Biochemist: The target is a YCII-related domain-containing protein, with this sequence: MKYMLLIHSGAVDERGGAPACTVEDWMAYDKAVRDAGIHVSGESLADLVTATTVRVSPTGERTVTDGPFAETRELLGGFLVIDVPDLDAALDWAARCPGSRDGGAVVVRPVADFGA

The starting minibinder is: SEIRRAIYDELMDVADRLSVSPLVFGMIRKYLRRKLERAGSPREQLRAFLEVKASVMEEARRQAQ

Predicted complex (target, then binder):
Amino acid sequence: MKYMLLIHSGAVDERGGAPACTVEDWMAYDKAVRDAGIHVSGESLADLVTATTVRVSPTGERTVTDGPFAETRELLGGFLVIDVPDLDAALDWAARCPGSRDGGAVVVRPVADFGA
Amino acid sequence: SEIRRAIYDELMDVADRLSVSPLVFGMIRKYLRRKLERAGSPREQLRAFLEVKASVMEEARRQAQ
């Protein structure tokens, strides 16, 4: 089954704390995912300040606003799609992800499978 | 600047040889960019890059064993 891991960075650490995770941690995770043969796709997203929001009214009027969708408090920084047996396996891989340990969070959602 | 461009080009060459996934490559680039933004001088930028490159190369050697 395919699961999307939505990788969110934490709020800016005003207390001066350094990120807990290093380049080595990310590379080790990358290798673990490759060695398990579960990688489907993934990307790192540019900073949230580069986001643009588009809405279209019922009458077809387009509104384009700088910034992300207003209800988002967490900073989505990237995603990874993995092919694993079940949700428990996906949660284990999310817990190993440096993004879940660096003051951020990883949201795990199954990729819709309509079985055609 | 020219220094930042050369730094990114070298990091991209390294990452290509190591077959790092697009996600992790992007995370490494973000990490380096933040360090370069905090650097106050070209000398500090070069030092930050060399530290990140050394970390990448050290981990690549560890994975090859």

Structural biologist: Every structure and binding outcome here is a prediction from a modeled interface, not a measurement.

Biochemist: The first trial pairs S55H with V56Y. In the binder's third helix, S55 hydrogen-bonds to target E24 and V56 rests against target M27. Will the target be bound less tightly?

Structural biologist: Yes, far less tightly, by prediction. No reliable bound arrangement emerges. Two bulky rings may crowd the target helix, but neither can be blamed individually.

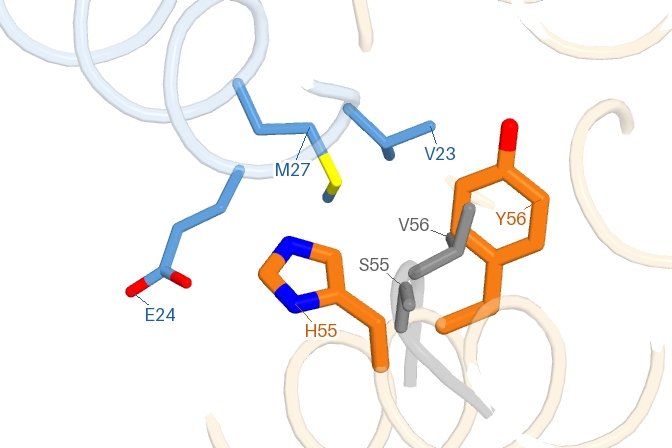
S55H and V56Y near target V23, E24 and M27, with old side chains gray, new ones orange and target residues blue. Throughout, dashed lines are the polar contacts of just the one model drawn; the text goes by what most predictions agree on, which may be fewer bonds.

Biochemist: How does V56W alone change binding, given that valine's contact with target M27?

Structural biologist: It erodes predicted binding. Tryptophan reaches target V23 as well as M27, but binder V24 and I28 lose their contact with that methionine. The large ring probably disrupts its neighbors' packing.

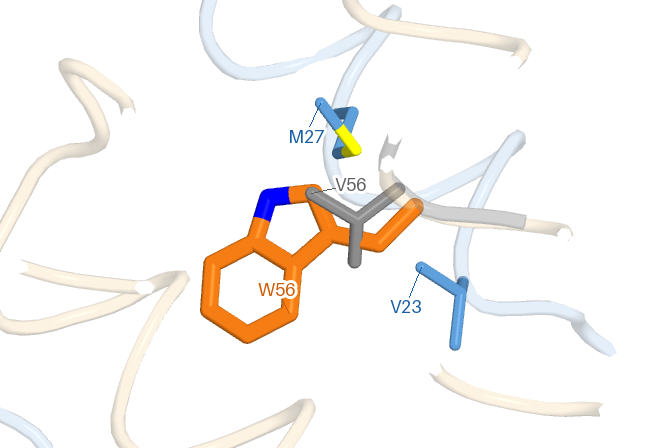
V56W beside target V23 and M27.

Biochemist: L23, in the binder's second helix, nestles against target I7, G42, E43, S44 and L80. Does L23R enhance binding?

Structural biologist: No, it sharply reduces predicted binding, leaving no dependable pose. This largely nonpolar patch of target strands probably cannot accommodate a buried charge.

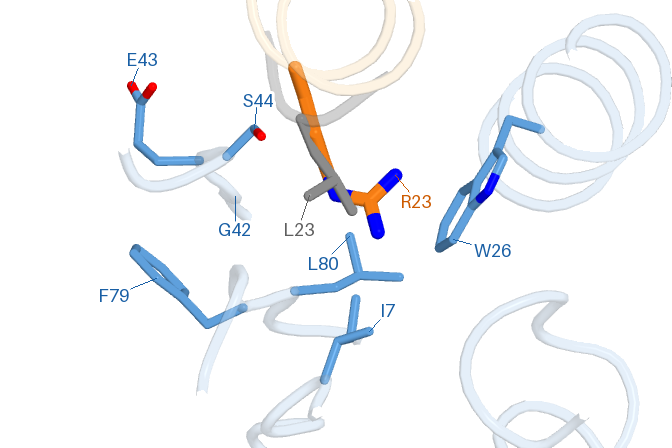
L23R with target I7, W26, G42, E43, S44, F79 and L80.

Biochemist: Binder E59 lies against target E24 and M27. Is E59D a stronger binder than the best design so far, still the starting one?

Structural biologist: No, it is predicted to be weaker. Aspartate keeps both contacts, but its charge sits close to the like charge of target E24. Repulsion may outweigh the contacts gained elsewhere, such as a hydrogen bond from binder Q63 to target R34.

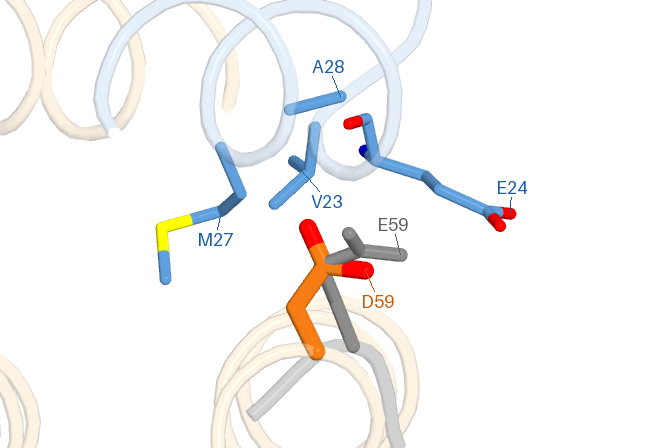
E59D among target V23, E24, M27 and A28.

Biochemist: Binder V24 packs against target W26, M27 and D30, while binder G26 just grazes target S44. With V24R and G26T, does the binder become less sticky?

Structural biologist: Yes, much less sticky in the model, with no trustworthy pose. A charge against nonpolar side chains could be responsible, as could added bulk at the glycine.

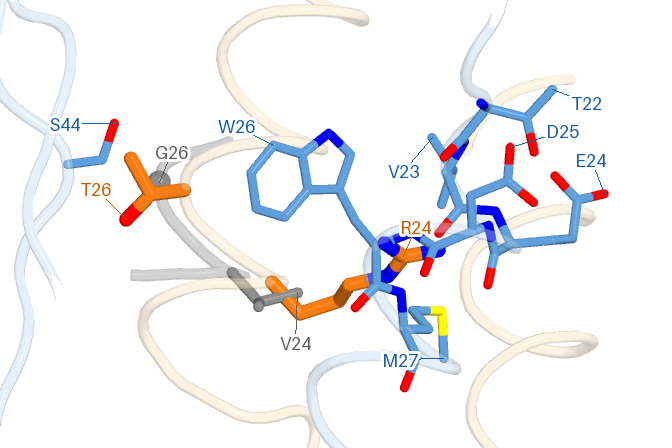
V24R and G26T, overlaid on the earlier design's pose, with target T22 through M27 and S44.

Biochemist: Binder M27 touches target W26, and binder S55 hydrogen-bonds to target E24. What's the likely effect of M27Q with S55R?

Structural biologist: Likely a gain in binding, and both mutations carry forward in the new best design so far. Glutamine stays against target W26 and adds a hydrogen bond to target S44, while arginine lies along target E24 and forms a salt bridge with it. Both plausibly suit their polar partners, though the credit cannot be divided.

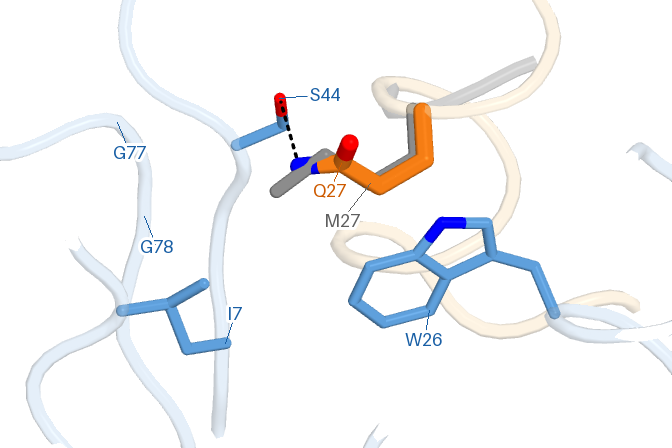
M27Q with target I7, W26, S44, G77 and G78.

Biochemist: Next come R34S and R55K. Binder R34 only brushes target D13, and R55 makes that salt bridge. Will binding be looser?

Structural biologist: Yes, it is predicted to be looser. Serine touches target P19, and lysine keeps both the packing and the salt bridge with target E24. The contacts don't explain the loss or show which mutation causes it.

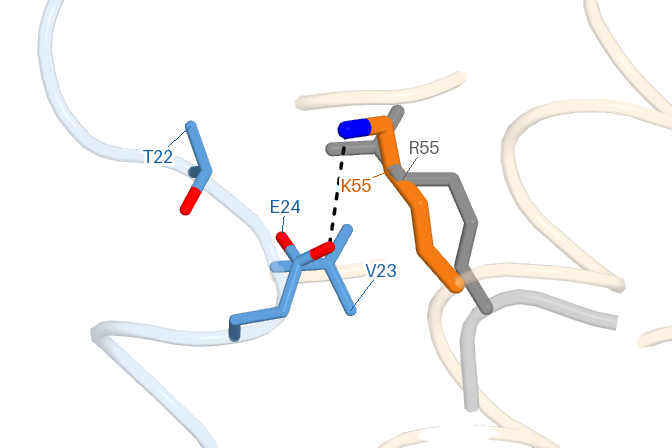
R55K near target T22, V23 and E24.

Biochemist: Binder P22, early in the second helix, skims target G42, E43 and S44. What does P22Q do to binding?

Structural biologist: It leaves predicted binding about as it is, so proline stays. Glutamine leans on target E43. Binder L23 and Q27 gain backbone hydrogen bonds to target S44, and binder S19 gains one to target R34, while binder K30 loses its bond to S44. These shifts may roughly cancel.

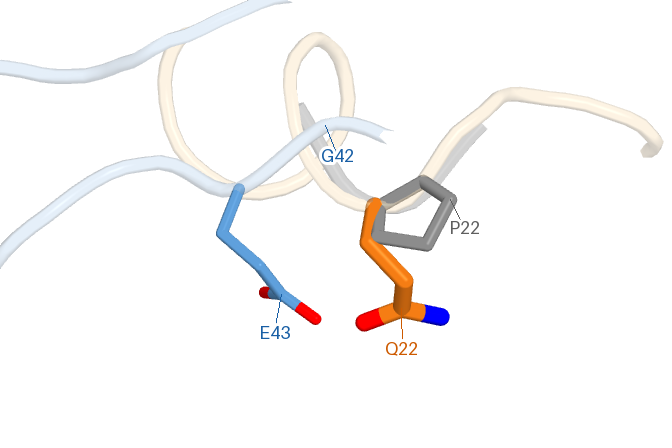
P22Q beside target G42 and E43.

Biochemist: Binder Q63 hydrogen-bonds to the backbone of target M27 and touches target K31. Does Q63M improve binding?

Structural biologist: No, computed binding drops. Methionine contacts target M27, A28 and K31 but cannot replace the amide's hydrogen bond, which seems to matter more than extra packing.

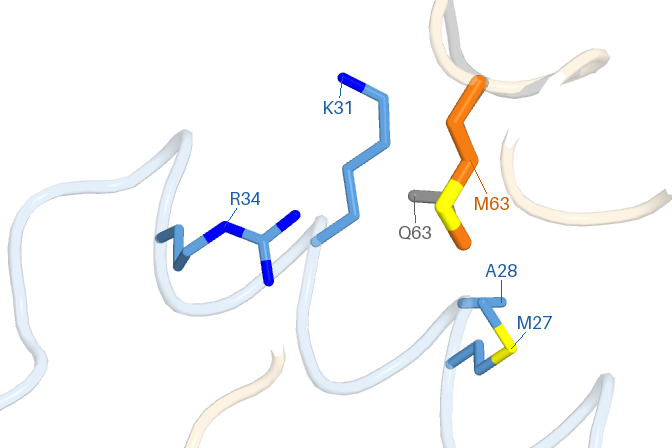
Q63M with target M27, A28, K31 and R34.

Biochemist: V24I enlarges the valine that sits against target W26, M27 and D30. Is that a stronger binder than the best design so far?

Structural biologist: No, weaker, according to the prediction. Isoleucine touches the same residues, but binder Q27 loses its hydrogen bond to target S44. Even one extra carbon may nudge the helix out of place.

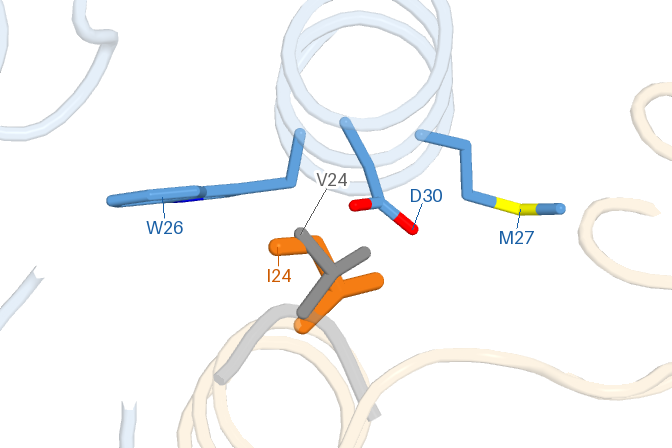
V24I against target W26, M27 and D30.

Biochemist: Now L23F with E37D. Binder L23 occupies the strand patch around target I7 and L80, and E37 has no lasting target contact. Does the binder become less sticky?

Structural biologist: Yes, it is expected to be less sticky. Phenylalanine keeps target I7, G42 and E43 but trades S44 and L80 for W26 and F79, while D37 makes no lasting contact either. The ring may fit less well than leucine, though it isn't tested alone.

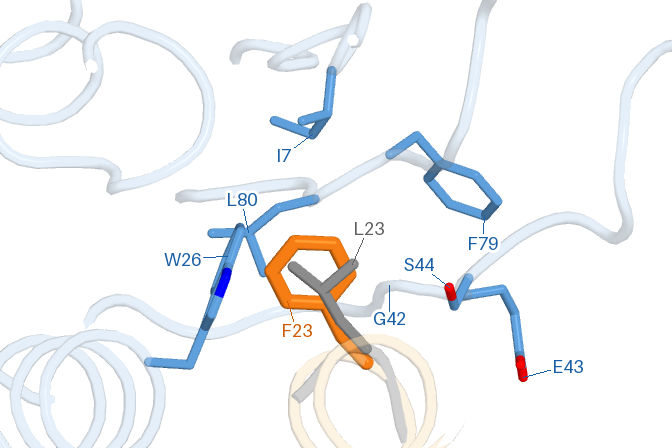
L23F with target I7, W26, G42, E43, S44, F79 and L80.

Biochemist: What's the likely effect of P22H, at the proline that skims target G42 through S44?

Structural biologist: Likely no real change, and it isn't kept. Histidine packs against target E43 and hydrogen-bonds to it. Target S44 again gains backbone bonds from binder L23 and Q27 and loses binder K30. An extra bond at this edge apparently adds little.

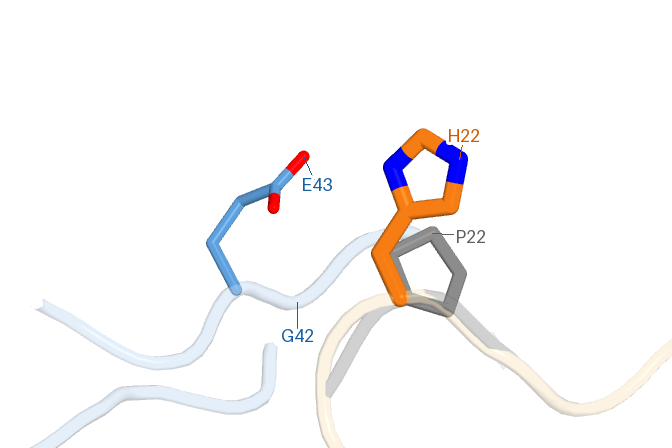
P22H beside target G42 and E43.

Biochemist: Binder G26 grazes target S44, while binder Q27 hydrogen-bonds to it and touches target W26. Will the target be held less tightly after G26Q and Q27M?

Structural biologist: Yes, the predicted loss is large. Q26 presses against target S44, and the restored methionine keeps W26 but gives up the hydrogen bond. Crowding, the missing bond or both could account for it.

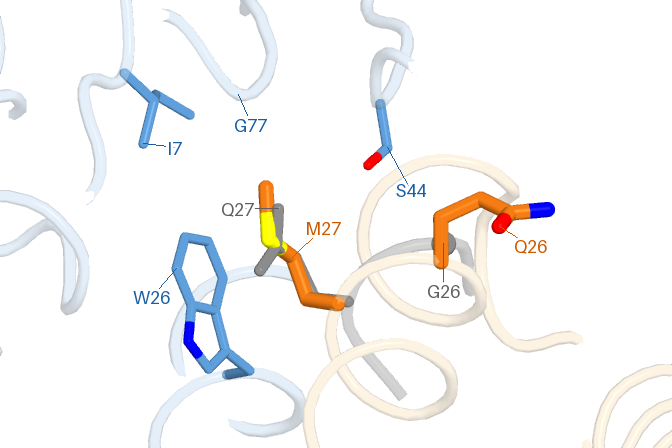
G26Q and Q27M with target I7, W26, S44 and G77.

Biochemist: R33, in the binder's second helix, forms a salt bridge with target D47. How does R33G change binding?

Structural biologist: It boosts predicted binding and joins the best design so far. Glycine makes no lasting target contact. Binder L23 and Q27 gain backbone hydrogen bonds to target S44, while binder K30 loses its bond there. The same exchange brings no gain with P22Q or P22H, so the contacts don't fully explain this.

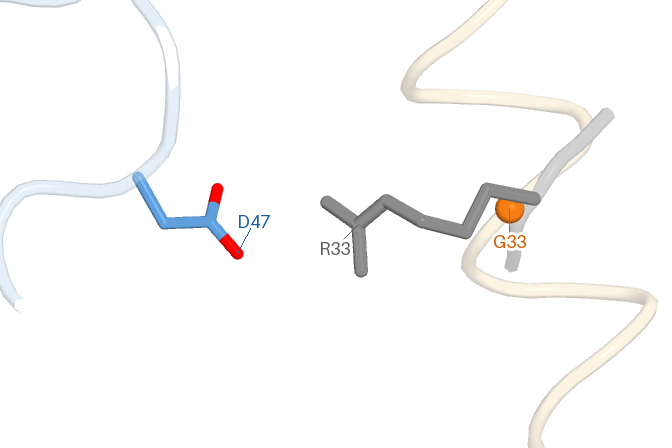
R33G near target D47.

Biochemist: Binder P22 still only skims the target strand, and binder R62 has no consistent target contact. Does P22L with R62Q enhance binding?

Structural biologist: No, predicted binding is essentially unaltered, and neither is kept. Leucine rests on target E43, Q62 stays uninvolved, and binder L23 also reaches target W26. Position 22 seems to tolerate varied side chains.

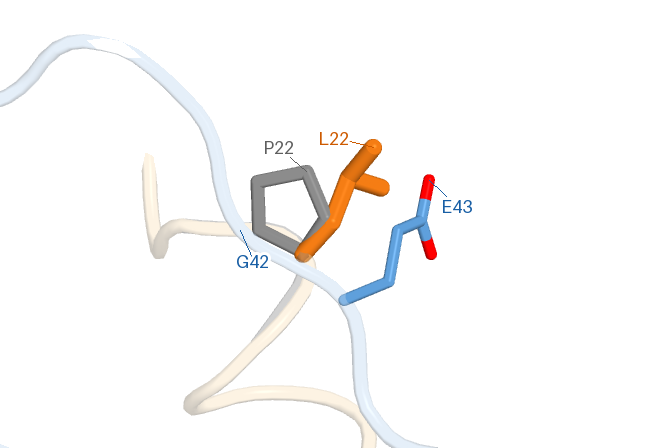
P22L beside target G42 and E43.

Biochemist: P22D and L23V replace that proline and the leucine on the strand patch, whose backbone now bonds to target S44. Is this variant stronger than the best design so far?

Structural biologist: No, it is modeled as weaker. Aspartate sits close to negatively charged target E43, and valine retains only E43 among leucine's partners. Binder Q27 loses its bonds to target S44, although binder K30 regains one. Repulsion and an underfilled patch probably both contribute.

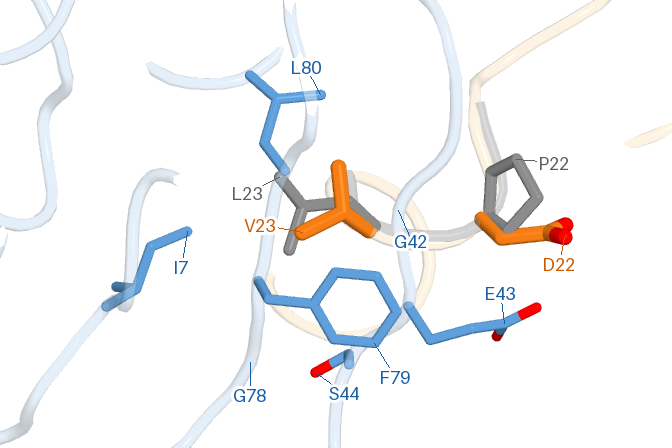
P22D and L23V with target I7, G42 through S44, and G78 through L80.

Biochemist: With V24E, replacing the valine against target W26, M27 and D30, does the binder become less sticky?

Structural biologist: Yes, far less sticky by prediction, with no credible bound pose. A carboxylate probably suits neither the nonpolar side chains nor the nearby aspartate.

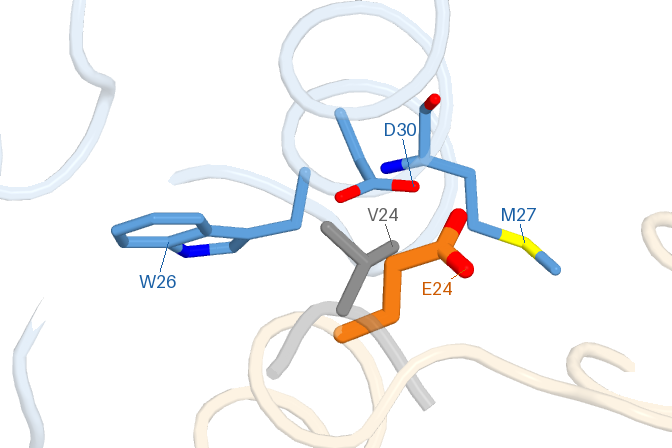
V24E with target W26, M27 and D30.

Biochemist: What's the likely effect of G26S alone, where the glycine grazes target S44?

Structural biologist: Likely a large loss in binding. Serine hydrogen-bonds to target S44, but binder L23 and Q27 lose their backbone bonds to it, and L23 loses target G42. Any side chain here may hold the helix off the strand, which also fits the variants containing G26T and G26Q.

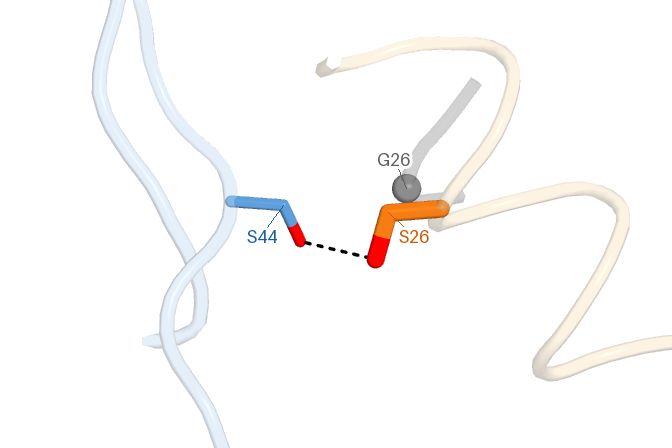
G26S beside target S44.

Biochemist: Binder S21, in the loop before the second helix, hydrogen-bonds to target D30 through backbone and side chain. P22 skims target G42 through S44. Will binding be looser after S21Q and P22I?

Structural biologist: Yes, much looser in the prediction. Glutamine bonds to target D30 and H39 and touches R34, while isoleucine rests on target E43. Despite some other new contacts, binder L23 loses target G42, and the backbone bonds from L23 and Q27 to target S44 disappear. The helix probably shifts, though neither mutation is isolated.

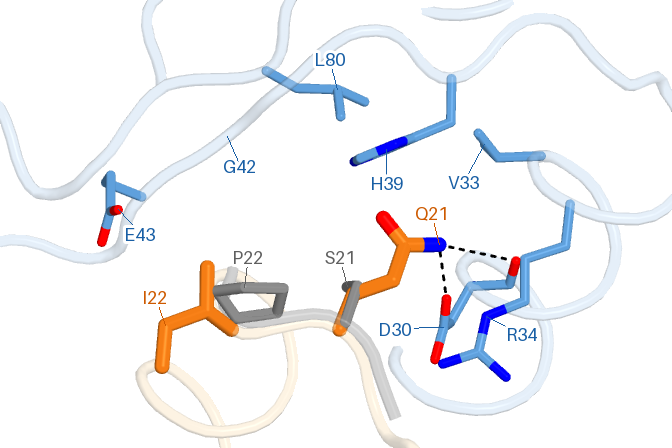
S21Q and P22I with target D30, V33, R34, H39, G42, E43 and L80.

Biochemist: Which design is best overall?

Structural biologist: The one carrying M27Q, R33G and S55R, with a confidently modeled interface and far better predicted binding than the start: SEIRRAIYDELMDVADRLSVSPLVFGQIRKYLGRKLERAGSPREQLRAFLEVKARVMEEARRQAQ

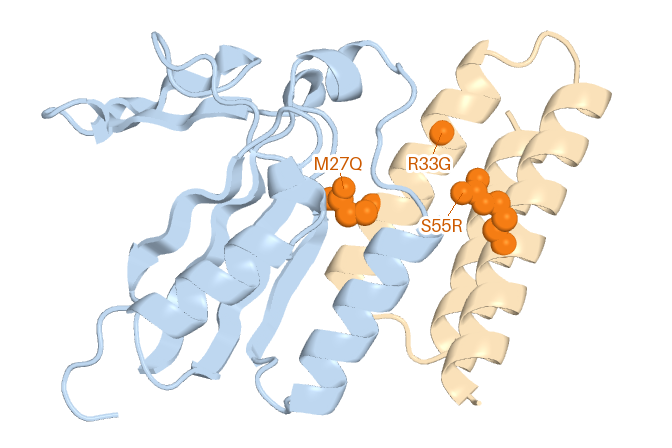
The final complex, with the target pale blue, the binder pale orange and side chains that differ from the start as orange spheres.

Biochemist: So what does this target want from a binder?

Structural biologist: The predictions favor a second helix seated closely on the target's strands. That means leucine at binder position 23 against target I7 and L80, valine at 24 against target W26 and M27, and glycine at 26 beside target S44. Binder I28, Y31 and V56 complete the nonpolar packing around target V23 and M27.

Around that core, the favored design uses polar side chains: S21 for target D30, Q27 for target S44, K30 for the backbone of target L45 and G77, R55 for target E24, and Q63 for the backbone of target M27. Glutamate is preferred to aspartate at binder position 59, and glycine to arginine at 33, while 22 is fairly tolerant.

The predictions argue against charges at 23 or 24, extra bulk at 24, 26 or 56, and acidic groups brought close to target E24 or possibly E43. They also disfavor new contacts that come at the expense of the core's fit.